# Design review: a minibinder for an Armatimonadota STAS domain-containing protein

Target, a STAS domain-containing protein from an Armatimonadota bacterium: MMPNDDAFTTWISTLDDAPVAIVYLCGELDTAGVTLLLADLKEVINGNRSILFDAHLLSYIDATGLSALSSVQKALKDTGRGACIVGAHGLLERILVLSGAEGVFKRYETADEAIAEVGNPGW

Starting binder, 72 residues: SKYSAKLLAFFKELGLDEEDIEAIIEASGESEEDIDEFIEEISDYKSKDEIMYELVKHFPRAFALIVKKLNQ

In silico complex, binder last:
């Protein structure tokens, strides 16, 4: 049995066939999680890939977490890239709706859907 | 070993041994045979990152446990 662990972590996959890094958000994205996320994303942000945030494993997010995702998206857009969200559910979905930010991120149900539209307006 | 050589190699590339594999698959509640067969089918032509991408689509519980283990 794996230990039950709330601590935020991430896994980053870079795909050969698409200009995308998939960033899996696991656990709780609060102030401490944001610090860990931004440290892990440093190389991706400084690279040439767009980001697909996969939220299937995200168990908690607050306003600090949402702000961090938005800041990454802005940084990518400033360099001609984009960021989107896959698997938004539960609390993240509610926060996006309640904050009025549901139009800030293009959202997809699956990574395949997101990858098929990479490079399109609004990604 | 009850696991294919390709499954063992994939997990070894992640830094996980057979004891970890057994614990992950058991806790996931997903089919051991299906996971093994899936990885065996794709591992010859997909990188570690691409295999993880395919895993989250088909075996999300096992994927979640792998990621949590890697961060311990």
């Amino acid at each position: 049995m794996m230990p039950n662990d709330d601590a935020f972590t991430t896994w980053i996959s870079t795909l050969d066939d698409a200009p995308v890094a998939i960033v899996y958000l696991c656990g709780e994205l609060d102030t401490a999680g944001v610090t860990l996320l931004l440290a892990d994303l440093k190389e991706v942000i400084n690279g040439n890939r767009s980001i697909l945030f996969d939220a299937h494993l995200l168990s908690y997010i607050d306003a600090t977490g949402l702000s961090a995702l938005s800041s990454v998206q802005k940084a990518l857009k400033d360099t001609g890239r984009g960021a989107c969200i896959v698997g938004a559910h539960g609390l993240l979905e509610r926060i996006l709706v309640l904050s009025g930010a549901e139009g800030v991120f293009k959202r997809y149900e699956t990574a395949d859907e997101a990858i098929a539209e990479v490079g399109n307006p609004g990604w | 070993s009850k696991y294919s050589a390709k499954l063992l190699a994939f997990f070894k590339e992640l830094g996980l041994d057979e004891e970890d594999i057994e614990a992950i698959i058991e806790a996931s509640g997903e089919s051991e045979e299906d996971i093994d067969e899936f990885i065996e089918e794709i591992s010859d032509y997909k990188s570690k990152d691409e295999i993880m991408y395919e895993l989250v689509k088909h075996f999300p519980r096992a994927f979640a446990l792998i990621v949590k283990k890697l961060n311990q």

The site spanned target strands carrying T9, W11, S13, I22 and Y24, loops carrying L15, D17, H56 and L57, and a helix carrying A111, D112 and I115. The starting binder met it mainly through helices 4 and 5. Binder L14, M52, V67 and L70 gathered around target W11, binder V56 and F63 lay against target Y24, and binder Y53 reached the target helix.

Every structure and binding effect described here was computed, and none was measured. Each variant was made from the baseline, the best design up to that point, and compared with it.

## 1. L to M at position 14

This swap was predicted to be tolerated, and the baseline stayed as it was. Binder L14, in helix 1, had rested against target W11, whereas methionine found no lasting contact. That contact therefore seemed dispensable, perhaps because other binder residues also covered the tryptophan.

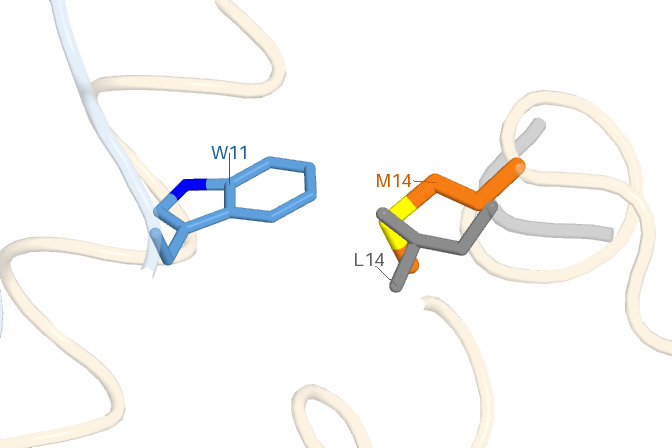
L to M at position 14 beside target W11, with the old side chain gray, the new one orange and the target blue. Each close-up shows one of several predicted models, with close polar atoms joined by dashes; only those that persist from model to model count as bonds in the text.

## 2. Y to M at position 53

Computed binding went up, and the variant became the baseline. In helix 4, tyrosine had touched target L15, I22, A111 and I115 and hydrogen-bonded to D112. Methionine kept only I22, A111 and I115, but its flexible, nonpolar chain may have fitted that patch more comfortably. Binder V56 also reached target L57, and binder D49 exchanged a hydrogen bond to the target T14 backbone for one to S13.

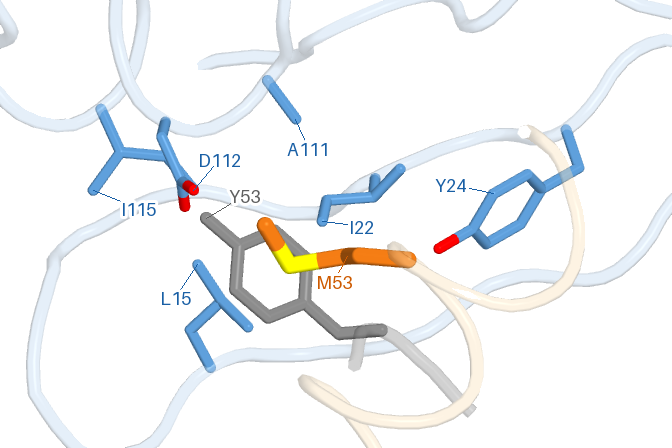
Y to M at position 53, with target L15, I22, Y24, A111, D112 and I115.

## 3. D to G at position 49

The predicted effect was strongly negative, so aspartate stayed. Binder D49 had nestled against target S13 and hydrogen-bonded to it; with glycine, the binder could not be placed reliably. Losing that bond and loosening helix 4, since glycine is a poor helix former, could both have contributed.

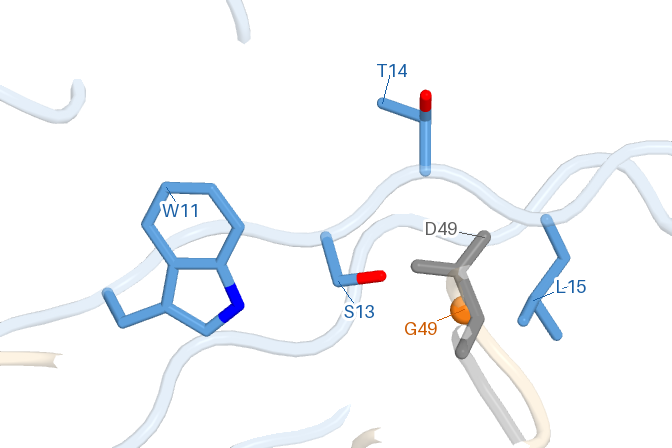
D to G at position 49, with target W11, S13, T14 and L15.

## 4. M to S at position 52

The modelled interface deteriorated, and the swap was dropped. Binder M52, in helix 4, had lain against target W11, while the serine variant had no dependable docking position. A short, polar side chain was probably unable to cover the broad indole ring.

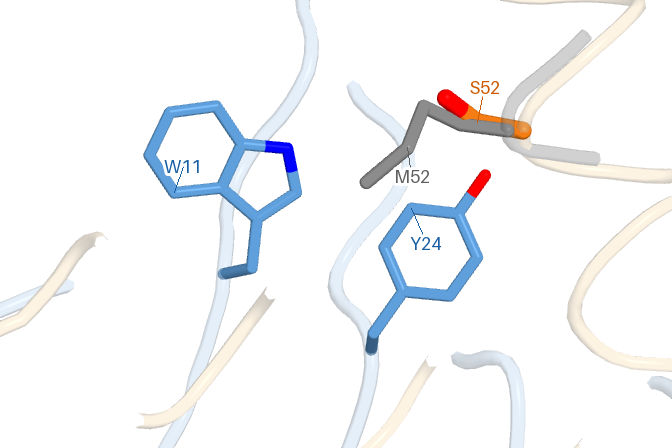
M to S at position 52, near target W11 and Y24.

## 5. A to K at position 64

This swap was expected to enhance affinity greatly, and it joined M53 in the baseline. Alanine in helix 5 had only grazed target L57. Lysine formed a salt bridge with target D6, and binder K57 gained contact with target H56. A long, positive side chain appeared to suit the target's acidic N-terminal stretch.

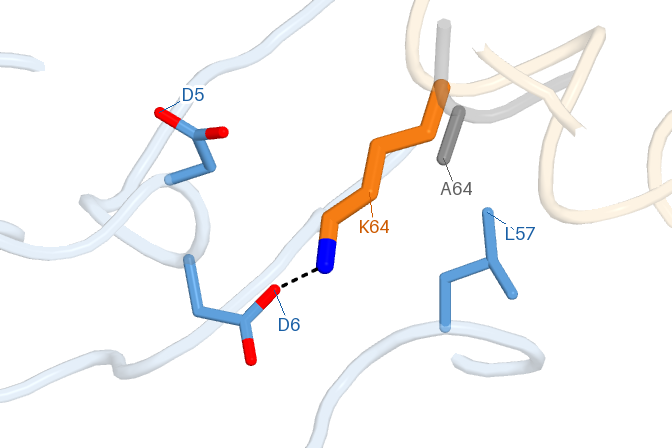
A to K at position 64, with target D5, D6 and L57.

## 6. V to H at position 56

Computed binding went down sharply, and valine was retained. From helix 4, it had touched target Y24, H56 and L57; histidine kept only L57, and the binder shifted. Binder M53 lost its contact with target I22 and its backbone hydrogen bond to target Y24. Binder D49 found new bonds to target W11 and Y24, apparently without compensating. In this baseline, the larger, more polar ring seemed to displace the helix.

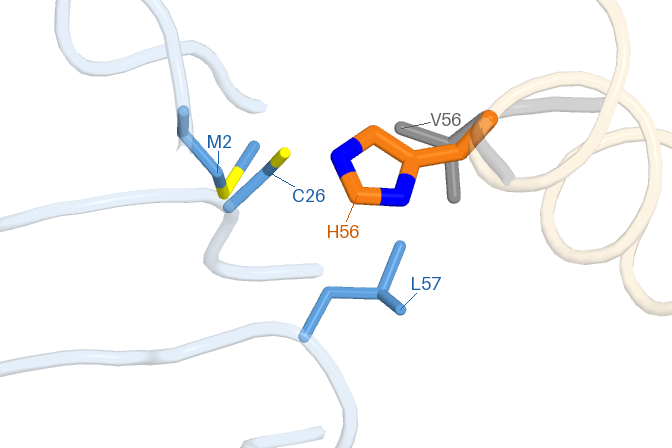
V to H at position 56, with the old binder laid onto the new pose and target M2, C26 and L57 drawn.

## 7. E to K at position 50

The charge reversal was predicted to be advantageous and was carried forward. Binder E50, in helix 4, had no stable partner in the baseline, though in the starting design it had sat near the like charges of target D16 and D17. Lysine made a salt bridge with D17, suggesting that positive charge better matched this acidic edge.

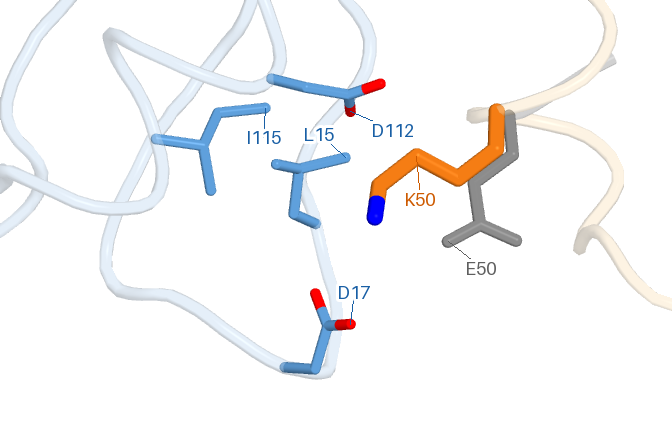
E to K at position 50, with target L15, D17, D112 and I115.

## 8. P to E at position 60

This variant was predicted to be severely damaging and was set aside. Binder P60 had only brushed target L57, yet glutamate left the binder's placement uncertain. So slight a contact did not explain the loss. Proline may have shaped the start of helix 5, or a charge may have been unwelcome beside the leucine.

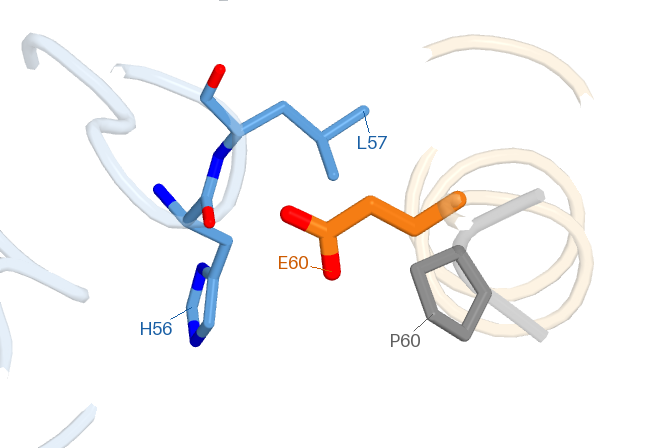
P to E at position 60, with the variant laid onto the earlier design's pose beside target H56 and L57.

## 9. V to H at position 56

On the baseline that now carried K50, the predicted effect was roughly neutral, and valine stayed. The binder's histidine kept valine's contacts with target Y24, H56 and L57 and added a hydrogen bond to target D54. Among other adjustments, binder K64 reached target C26, while binder M53 again lost its backbone bond to target Y24.

Only position 50 distinguished this variant from variant 6. The lysine may have helped hold the binder in place, making the cost of histidine depend on the surrounding sequence.

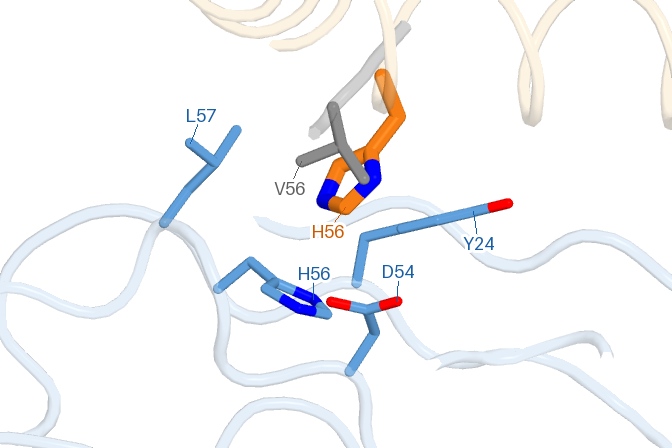
V to H at binder position 56, with target Y24, D54, H56 and L57.

## 10. S to A at position 43

Computed binding hardly moved, and the swap was not adopted. Neither serine nor alanine at this helix 3 position made a persistent contact with the target, consistent with a location outside the interface.

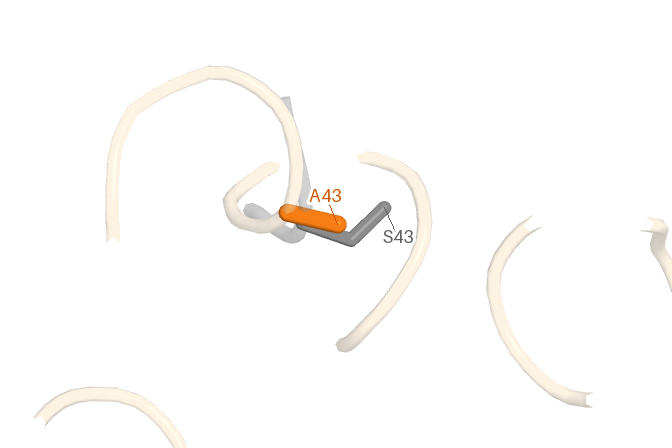
S to A at position 43, with no target residue close enough to draw.

## 11. N to D at position 71

The modelled interface deteriorated badly, so asparagine remained. At the end of helix 5, binder N71 had hydrogen-bonded to target T9 and the backbone of T10, whereas aspartate merely skimmed T9. The two side chains are similar in size, but aspartate is charged and lacks the amide's hydrogen-bond donor, which likely accounted for the loss.

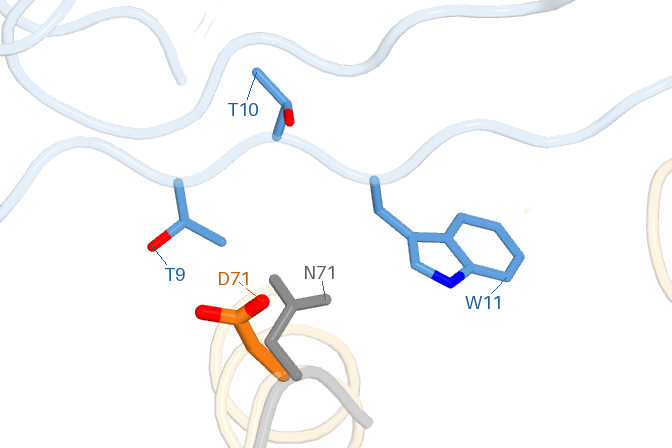
N to D at position 71, with target T9, T10 and W11.

## 12. L to V at position 70

Valine was expected to reduce affinity substantially and was not kept. Both residues touched target W11 from helix 5, and the variant even gained contacts from binder L14 to target W11 and binder D49 to target S13. The contacts alone did not account for the result. Shorter, beta-branched valine may have covered the ring less well or weakened the helix.

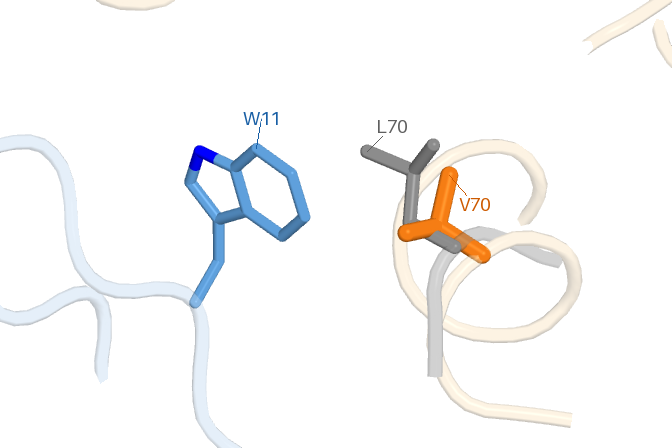
L to V at position 70, beside target W11.

## 13. K to I at position 48

The predicted effect was negative, leaving the baseline unchanged. Neither residue at this helix 4 position engaged the target steadily, and a new salt bridge between binder K50 and target D112 offered no explanation for a decline. The cost may have arisen within the binder's own fold.

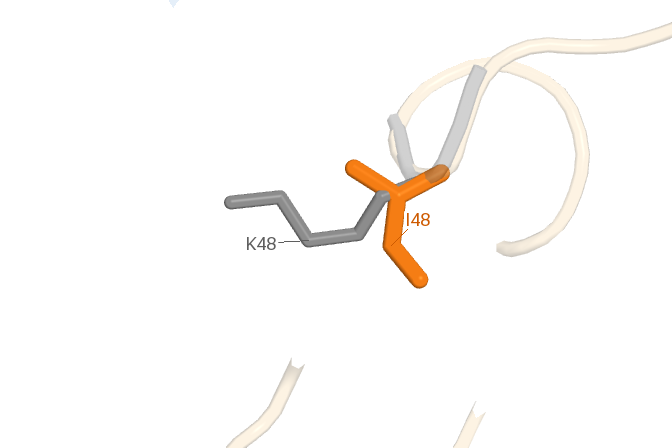
K to I at position 48, with no target residue near enough to show.

## 14. M to Y at position 53

Restoring tyrosine sent computed binding down, and methionine stayed. Tyrosine preserved the contacts with target I22, A111 and I115 and the backbone bond to Y24, while adding packing against Y24 and D112 and a hydrogen bond to D112. As in variant 2, the residue with more contacts fared worse, suggesting that fit mattered more than reach.

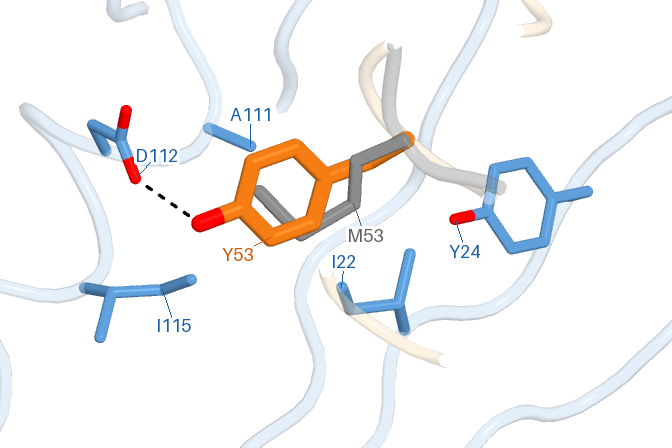
M to Y at position 53, with target I22, Y24, A111, D112 and I115.

## 15. L to E at position 65

Glutamate was predicted to be tolerated but did not enter the baseline. Neither side chain at this helix 5 position held a target contact. The salt bridge between binder K50 and target D17 disappeared at no evident cost, so the benefit in variant 7 may have owed something to general charge matching as well as that particular pair.

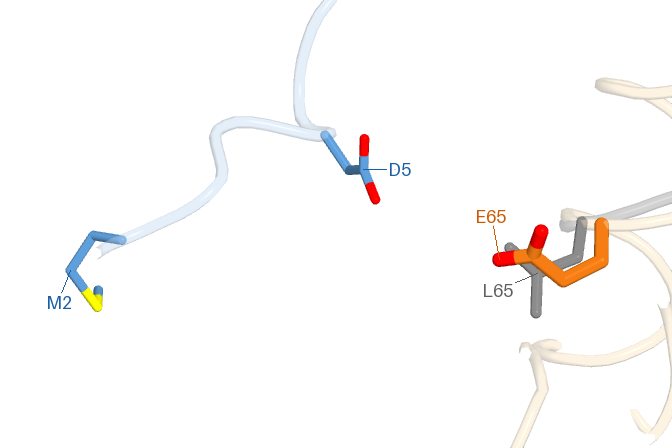
L to E at position 65, with target M2 and D5.

## 16. F to L at position 63

Computed binding went down steeply, and the variant was discarded. Binder F63, in helix 5, had spanned target Y24 and L57, but leucine reached only L57. Binder D49 and K57 also lost their packing against target L15 and H56 respectively, although binder K64 gained target C26. Losing the aromatic contact with Y24 was a plausible cause.

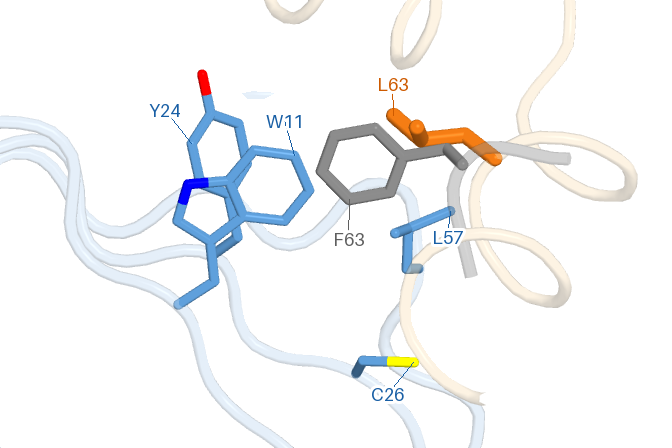
F to L at position 63, with target W11, Y24, C26 and L57.

## 17. F to Y at position 63

This swap was predicted to be highly damaging, so phenylalanine stayed. Tyrosine touched target Y24 but lost L57, and the binder docked differently. The added hydroxyl may have been too bulky or too polar for the space. Together with the leucine variant, this suggested a need for a nonpolar ring able to meet both target residues.

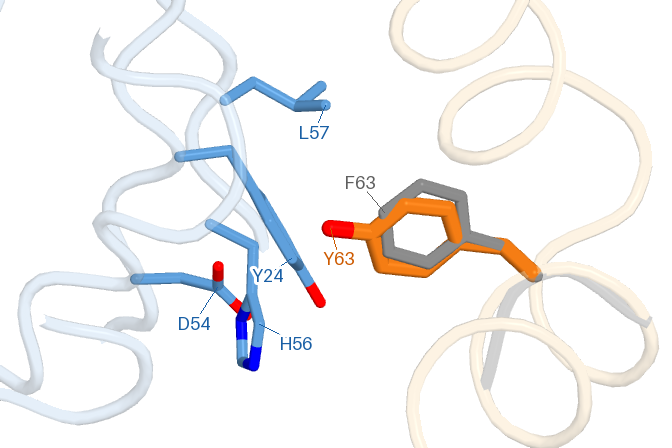
F to Y at position 63, with the old binder laid onto the new pose and target Y24, D54, H56 and L57 drawn.

## 18. M to K at position 53

The modelled interface deteriorated markedly, and the swap was rejected. Lysine kept methionine's contacts with target I22, A111 and I115 and the backbone bond to Y24, and added a salt bridge to D112. That bridge probably could not repay the cost of placing a charge against a hydrophobic patch.

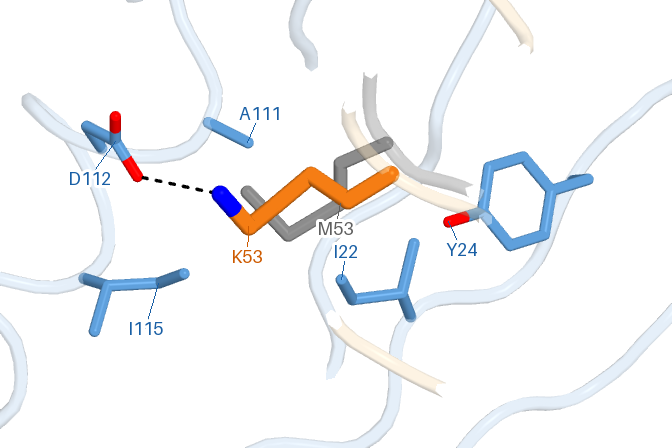
M to K at position 53, with target I22, Y24, A111, D112 and I115.

## The final design

The best design combined Y to M at position 53, A to K at position 64 and E to K at position 50. Its predicted binding was far better than that of the starting design, and its interface was modelled with confidence. In this model, binder K64 hydrogen-bonded to the backbone of target D5 instead of pairing with D6, so its exact partner was uncertain.

Final binder: SKYSAKLLAFFKELGLDEEDIEAIIEASGESEEDIDEFIEEISDYKSKDKIMMELVKHFPRAFKLIVKKLNQ

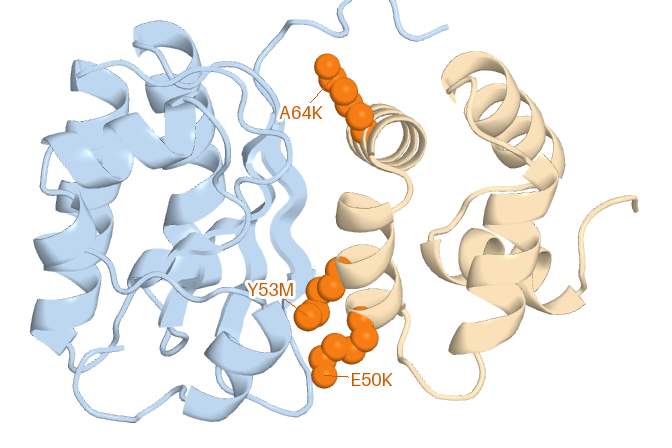
The whole final complex, with the target pale blue, the binder pale orange and side chains that differ from the start as orange spheres.

## What this target wants from a binder

The predictions favored a closely fitted nonpolar core on binder helices 4 and 5. Methionine suited position 53, against target I22, A111 and I115, and phenylalanine suited position 63, across target Y24 and L57. Binder M52 and L70 covered target W11, alongside V67, which was never varied. Valine was the safer choice at position 56, where histidine was tolerated only with binder K50 present.

Around that core, the predictions favored hydrogen bonds from binder D49 to target S13 and from binder N71 to target T9 and T10. They also favored lysines at positions 50 and 64, facing the acidic target regions around D17 and around D5 and D6. Binder P60 and K48 were worth keeping despite little or no target contact, while positions 14, 43 and 65 each accepted the one swap tried.

The changes to avoid, on these predictions, were shorter side chains at binder positions 52 and 70, leucine or tyrosine at 63, glycine at 49 and aspartate at 71. At position 53, neither tyrosine nor lysine gained enough from bonding to target D112 to justify replacing methionine.